A phenylalanine sits at the heart of this binding site, offering its ring amid charged neighbours. It belongs to our target, ATP synthase subunit delta from Lachnoclostridium phytofermentans.

Target: MAKLVSKTYGEALFDLALENQSLDIIEEEIKAVKMVFNENTELIKFLNHPKITKEEKVAFVENIFKGRVSDDVTGFLVIIIKKGRYDEISGIFDYFLAKVREHKNIGVAYVTSAVEISEQEKEQIKDKLLATTKYVQFEMNYKVDASILGGLIIRIGDRVVDSSLKSKLNTLSKNLFKIQLG

Starting minibinder, 74 residues: MKERLKELFEMAKDNPSLIFIAETFLSAFGDKKMELLIEIMEDFIFNGGNFSYYDEDDDGQSFSEAVRDYLRNN

A model of the two together, with the target as the first chain:
């Protein structure tokens, strides 16, 4: 049920963005809207308050976003409010953003390291992933987990590359670990 | 009424999400709906934001129709 709503609304937004040749702008704006909801976690509860009318919910949301994002994004949010889909907002945005990544052939990589890695090391990992996969771009997500004891774990979709010194990143990783990782 | 709201803001000072909501509500509606804002803030502060609610009925309008109507009217 919730997955179907996320697909229906997310695909509709994606199709609108393609039709208007505004995919990049709408993508950026949806990321910004998502950040507002993530930083203000009580917003969904507020939108569900029984004494707030739909007109008041619309005016409230417009006060946040109108004039700061495109009319297409503002209108999309207003429709979500009018249809009572407040609880689905996160899933709708995630579906839309995943659809955009699929369209652009963008991979998503999750990198776990034992110690914090430098921005130079992050760029080298990204460059190696681009060179060894069919993706044309990567969204990189980094996490430090000392319990892995050393090296890198890189996950792309359902694939995992473990840096137990036999990883295809070993040649690149030698330069990343010259600082004597413990 | 303003004194109660000031007290509620102080009680909510460690909840930046509720403060954001309250400030946005005042920006959108001003003093006209201050009683409603007080009630909402009290619900969040004292009841943990757990509300009994119903969504109103869906009006049956398709997504594309709804967006088009919004853009035409705004």
């Amino acid at each position: 049920m919730a997955k179907l709503v996320s697909k229906t609304y997310g695909e509709a937004l994606f199709d609108l963005a393609l039709e208007n040749q505004s995919l990049d702008i709408i993508e950026e704006e949806i990321k910004a809207v998502k950040m507002v909801f993530n930083e203000n976690t009580e917003l969904i509860k507020f939108l569900n308050h029984p004494k707030i009318t739909k007109e008041e919910k619309v005016a409230f949301v417009e006060n946040i976003f109108k004039g700061r994002v495109s009319d297409d994004v503002t209108g999309f949010l207003v429709i979500i409010i009018k249809k009572g889909r407040y609880d689905e907002i996160s899933g709708i945005f995630d579906y839309f953003l995943a659809k955009v990544r699929e369209h652009k052939n963008i991979g998503v990589a999750y990198v776990t390291s034992a110690v914090e890695i430098s921005e130079q090391e992050k760029e080298q990992i990204k460059d190696k992933l681009l060179a060894t996969t069919k993706y044309v771009q990567f969204e990189m997500n980094y996490k430090v987990d000392a319990s892995i004891l050393g090296g890198l774990i890189i996950r792309i979709g359902d694939r995992v590359v473990d840096s137990s010194l036999k990883s295809k990143l070993n040649t690149l990783s030698k330069n990343l670990f010259k600082i004597q990782l413990g | 009424m303003k004194e109660r709201l000031k007290e509620l803001f102080e009680m909510a000072k460690d909840n930046p999400s509720l403060i954001f909501i309250a400030e946005t509500f005042l920006s959108a509606f001003g003093d006209k709906k201050m009683e409603l804002l007080i009630e909402i803030m009290e619900d969040f502060i004292f009841n943990g934001g757990n509300f009994s609610y119903y969504d109103e009925d869906d009006d049956g309008q398709s997504f594309s129709e709804a967006v088009r109507d919004y853009l035409r009217n705004n």

That ring, target Phe46, meets binder Ile21 and Phe25 from helix 2, and Ile40 and Phe44 from helix 3. Structures and outcomes are computed, not measured, reflecting how a predictive model rates each variant's interface. Every design edits the best binder so far, the incumbent.

Problem: What follows from p.Phe44Asn/p.Asp55His?

Solution: The design ranks worse. Binder Phe44 lies against target Glu42, Lys45 and Phe46, and loop residue Asp55 against target Gly84. The variant cannot be placed reliably; losing the ring may matter, but either edit could be responsible.

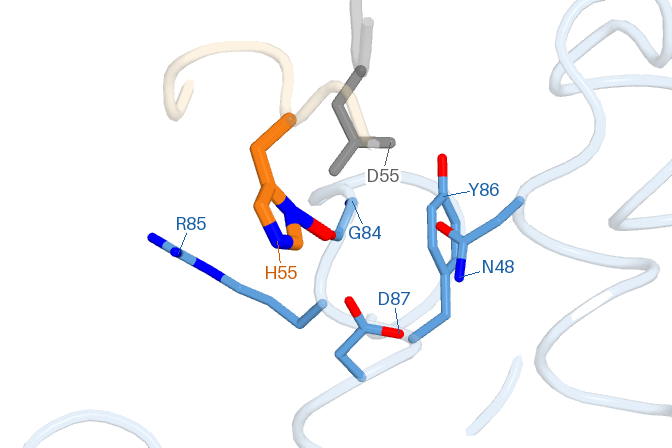
Edit p.Asp55His, old side chain gray and new orange, with target Asn48, Gly84 and Arg85 in blue. In every panel, a dashed line is a polar contact in that particular model; some don't hold up in repeat predictions, and the text doesn't count them.

Problem: How does p.Phe51Leu/p.Phe63Val fare?

Solution: It is predicted to be tolerated, ranking about level, so the incumbent stays. Binder loop residue 51 keeps target Pro50 but loses Lys45 and His49. In helix 4, Val63 keeps target Tyr9, Ala12 and Phe76 but loses Ile79. New contacts from binder Asn15 and Val67 may compensate.

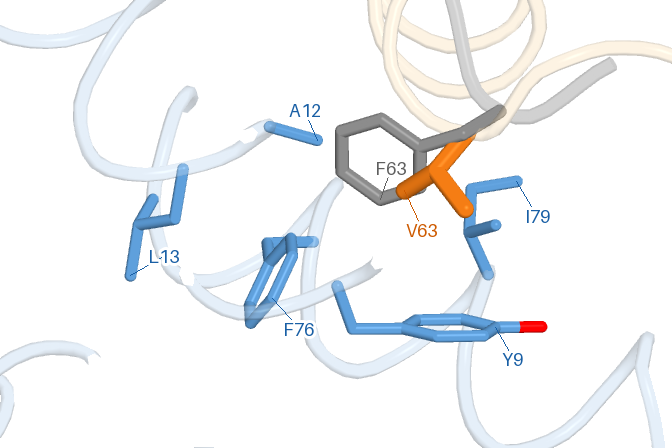
Edit p.Phe63Val with target Tyr9, Ala12, Phe76 and Ile79.

Problem: What about p.Ile21Tyr/p.Ile40Glu/p.Val67Asn?

Solution: These edits are expected to hurt. Binder Ile21 nestles among target Glu42, Leu43, Phe46 and Phe60, Ile40 meets target Phe46, His49 and Ile52, and Val67 grazes target Leu16 and Ile79. No dependable arrangement emerges, plausibly because polar groups enter largely greasy surroundings.

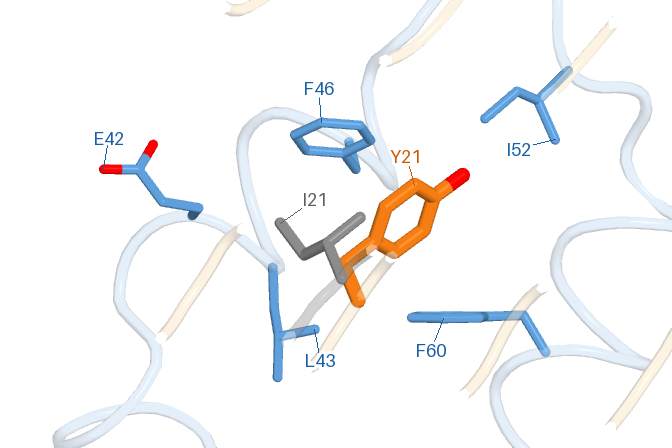
Edit p.Ile21Tyr with target Leu43, Phe46 and Phe60.

Problem: Where does p.Phe29His/p.Ile40Gln/p.Phe44Tyr rank?

Solution: Worse than the incumbent. Binder Phe29, in helix 2, rests on target Glu56 and Ala59, while Ile40 and Phe44 flank target Phe46. Each replacement adds polarity, which may be costly to bury, though the new contacts are uncertain.

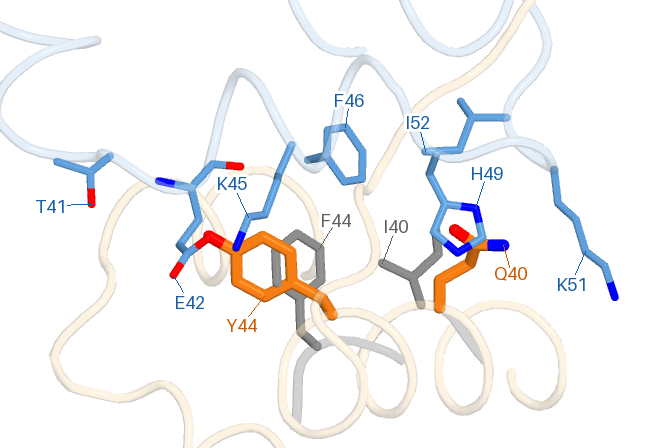
Edits p.Ile40Gln/p.Phe44Tyr, overlaid on the incumbent's structure, with target Lys45, Phe46 and His49.

Problem: Does p.Asn15Asp/p.Ile21Arg/p.Ile40Leu help or hurt?

Solution: It is predicted to destabilize the complex, and its placement is unclear. Arg21 may bury a charge beside target Phe46 and Phe60, loop residue Asp15 may repel target Glu42, and Leu40 changes a packed side chain's shape. These effects cannot be separated.

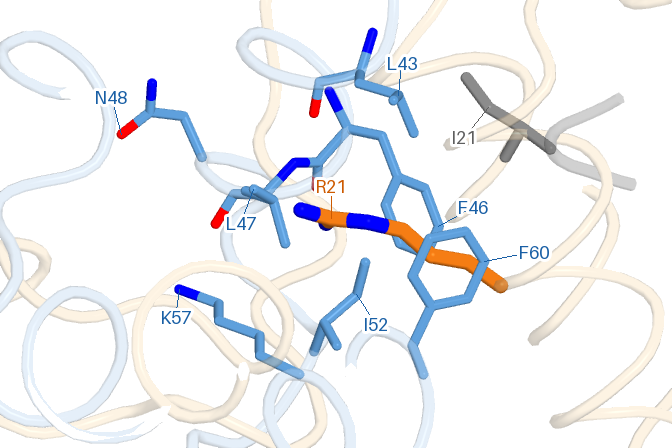
Edit p.Ile21Arg, overlaid on the incumbent's structure, with target Leu43, Phe46 and Phe60.

Problem: What does p.Val67Phe do in helix 4?

Solution: It is predicted to stabilize the complex and becomes the incumbent. Where valine only brushes target Leu16 and Ile79, phenylalanine settles against Ala12, Leu13, Leu16, Gly75, Phe76 and Ile79. The ring apparently fills a hydrophobic hollow, outweighing contacts lost by binder Ala66, Tyr70 and Leu71.

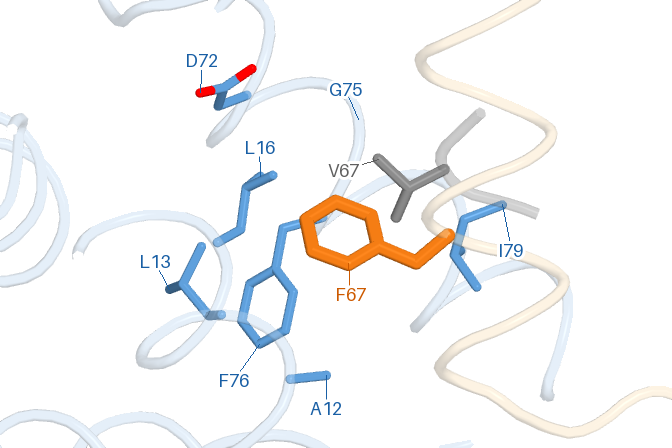
Edit p.Val67Phe with target Leu13, Leu16, Phe76 and Ile79.

Problem: What should we expect of p.Ser17Asp/p.Ser27Gln/p.Asp59Ala?

Solution: The combination ranks worse. In helix 2, binder Ser17 hydrogen-bonds to the backbone of target Thr41 and Glu42, and Ser27 to target Asn63; loop residue Asp59 forms a salt bridge with target Lys83. Alanine cannot keep that bridge, and without a trustworthy structure the hydrogen bonds' fate is unknown.

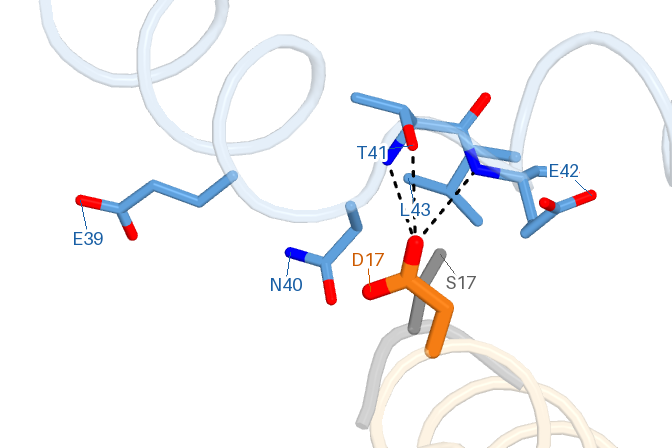
Edit p.Ser17Asp with target Asn40, Thr41 and Glu42.

Problem: And p.Phe29Asn alone?

Solution: It is predicted to be severely damaging. The binder's ring covers target Glu56 and Ala59, and with asparagine no convincing complex forms in the model. Even glutamate has a nonpolar stem, which a short amide probably covers poorly.

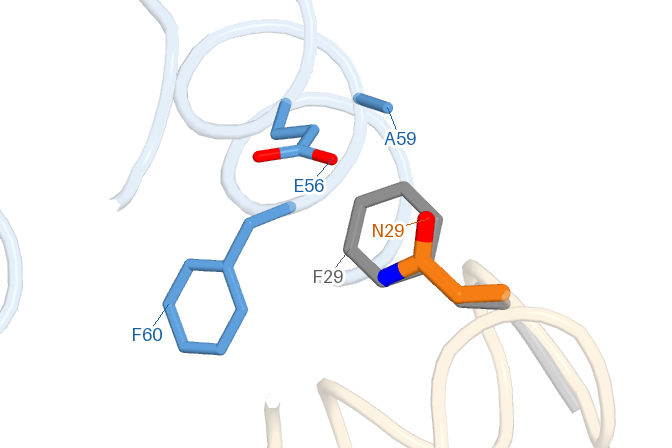
Edit p.Phe29Asn with target Glu56, Ala59 and Phe60.

Problem: What comes of adding a hydroxyl through p.Phe44Tyr?

Solution: This is expected to hurt. Binder Phe44 fits against target Glu42, Lys45 and Phe46. The hydroxyl may lack room or a partner there, although the variant's geometry is too uncertain to tell.

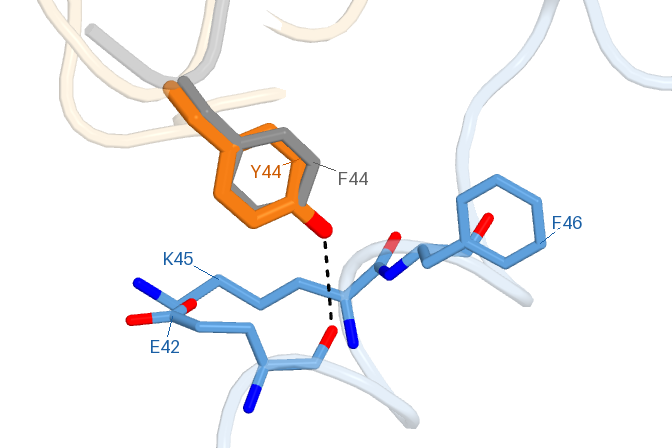
Edit p.Phe44Tyr with target Glu42, Lys45 and Phe46.

Problem: How does p.Ser17Asp/p.Phe20Met compare?

Solution: It ranks far worse, with no reliable placement. Binder Phe20, in helix 2, spans target Val36, Asn40, Leu43 and Ile64. Flexible methionine may cover that patch less well, while Asp17 may disrupt serine's hydrogen bonds and repel target Glu42.

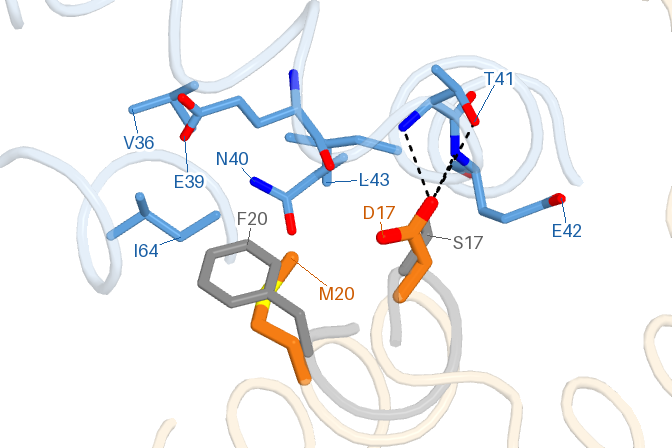
Edits p.Ser17Asp/p.Phe20Met with target Asn40, Glu42, Leu43 and Ile64.

Problem: What happens with p.Thr24Gln/p.Tyr53Asp?

Solution: The pair is predicted to be advantageous and is carried forward. In helix 2, binder Gln24 retains threonine's contact with target Phe60 and Ile64 and adds hydrogen bonds to target Asn63. Loop residue 53 loosens its contact with target Asn48. The new bonds are a plausible cause, but neither edit is tested alone.

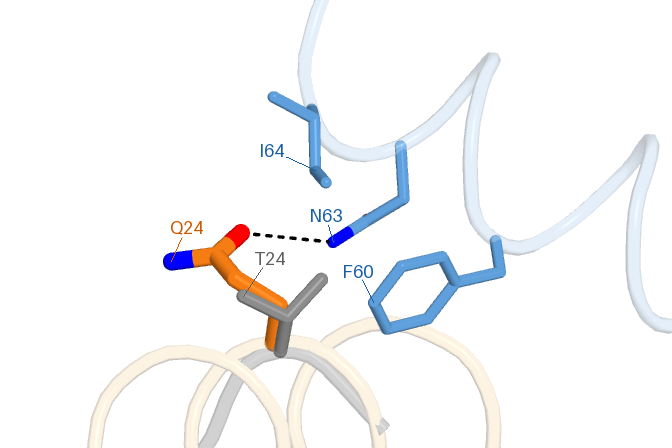
Edit p.Thr24Gln with target Phe60, Asn63 and Ile64.

Problem: Which way does p.Ser17Asn/p.Phe25Ser go?

Solution: It is predicted to destabilize the complex greatly, leaving the new contacts undefined. Serine cannot match binder Phe25's reach across target Phe46 and Phe60, so a cavity may open. Asn17 may also crowd the target backbone at Thr41 and Glu42.

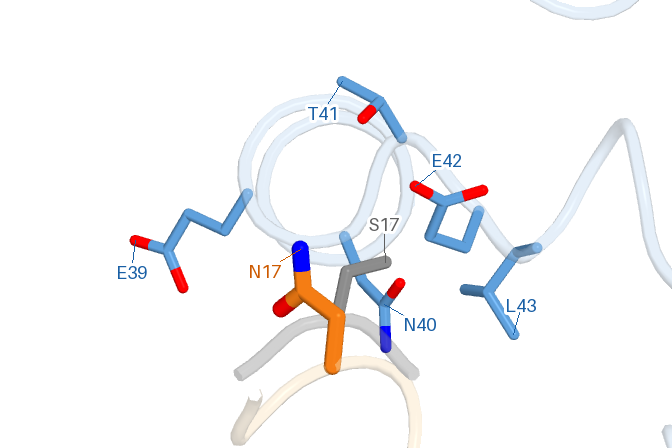
Edit p.Ser17Asn with target Asn40, Thr41 and Glu42.

Problem: What is the effect of p.Leu36Lys/p.Tyr54Gln?

Solution: This design ranks better and takes over. In helix 3, Leu36 only skims target Lys51 and Glu56, whereas Lys36 hydrogen-bonds to the former's backbone and forms a salt bridge with the latter. Binder loop residue 54 trades a glancing contact with target Asp87 for packing against Asn48 and Pro50. Either could contribute.

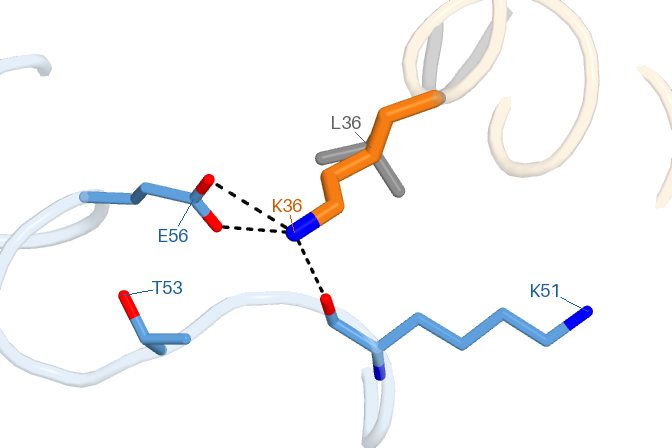
Edit p.Leu36Lys with target Lys51, Thr53 and Glu56.

Problem: How would you rank p.Ile40Glu/p.Asp58Leu/p.Phe63Ile?

Solution: It is expected to hurt badly, and yields no dependable structure. Glu40 would put charge beside target Phe46 and Ile52, Leu58 forfeits a loop salt bridge to target Lys83, and Ile63 removes a ring lying among target Tyr9, Ala12, Phe76, Ile79 and Ile80. Since a design with Val63 holds level, Glu40 is a likelier culprit than Ile63, though unproven.

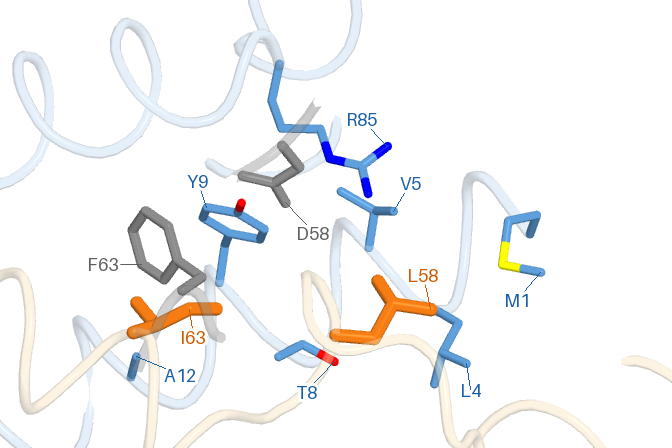
Edits p.Asp58Leu/p.Phe63Ile with target Val5, Tyr9, Ala12 and Arg85.

Problem: What do you make of p.Lys36Leu/p.Asn47Lys/p.Asp59Ser?

Solution: It is expected to help and becomes the incumbent. Restored Leu36 leans on target Lys51 but gives up lysine's polar bonds. In the binder's loop, Ser59 loses the bridge to target Lys83, and position 47 has no lasting contact before or after. These contacts do not explain the gain. The loop may resettle, since binder Asp53 gains a backbone hydrogen bond with target Asn48 and a salt bridge with target Lys57.

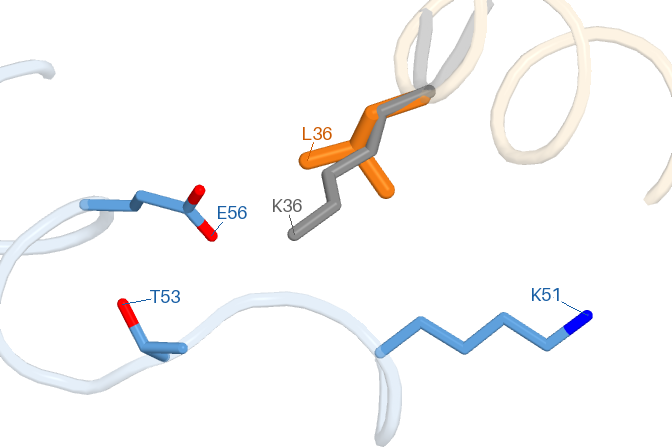
Edit p.Lys36Leu with target Lys51, Thr53 and Glu56.

This design is the best overall, ranking far better than the start, with a confidently predicted interface. It carries p.Thr24Gln/p.Asn47Lys/p.Tyr53Asp/p.Tyr54Gln/p.Asp59Ser/p.Val67Phe.

Its sequence: MKERLKELFEMAKDNPSLIFIAEQFLSAFGDKKMELLIEIMEDFIFKGGNFSDQDEDDSGQSFSEAFRDYLRNN

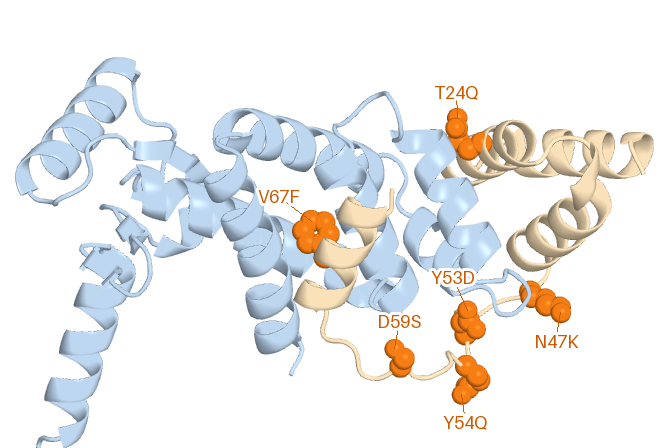
The final complex, target pale blue and binder pale orange, with side chains differing from the start as orange spheres.

So what does this target want? The predictions favor hydrophobic cover for target Phe46 and its surroundings: phenylalanine at binder positions 20, 25, 29 and 44, and isoleucine at 21 and 40. They also favor a ring at binder position 67, against target Leu16 and Phe76, with a hydrophobic neighbour at 63. Single edits support the choices at 29, 44 and 67; the others rest on combinations.

Around that packing, the predictions favor small Ser17 against the target backbone, Gln24 bonding to target Asn63, and Asp53 paired with target Lys57. Binder position 36 accepts leucine or lysine, and the salt bridge from 59 appears dispensable. They argue against enlarging Ser17, introducing charged or polar groups at 21 or 40, shrinking the rings at 25 or 29 to polar side chains, and adding even a hydroxyl at 44.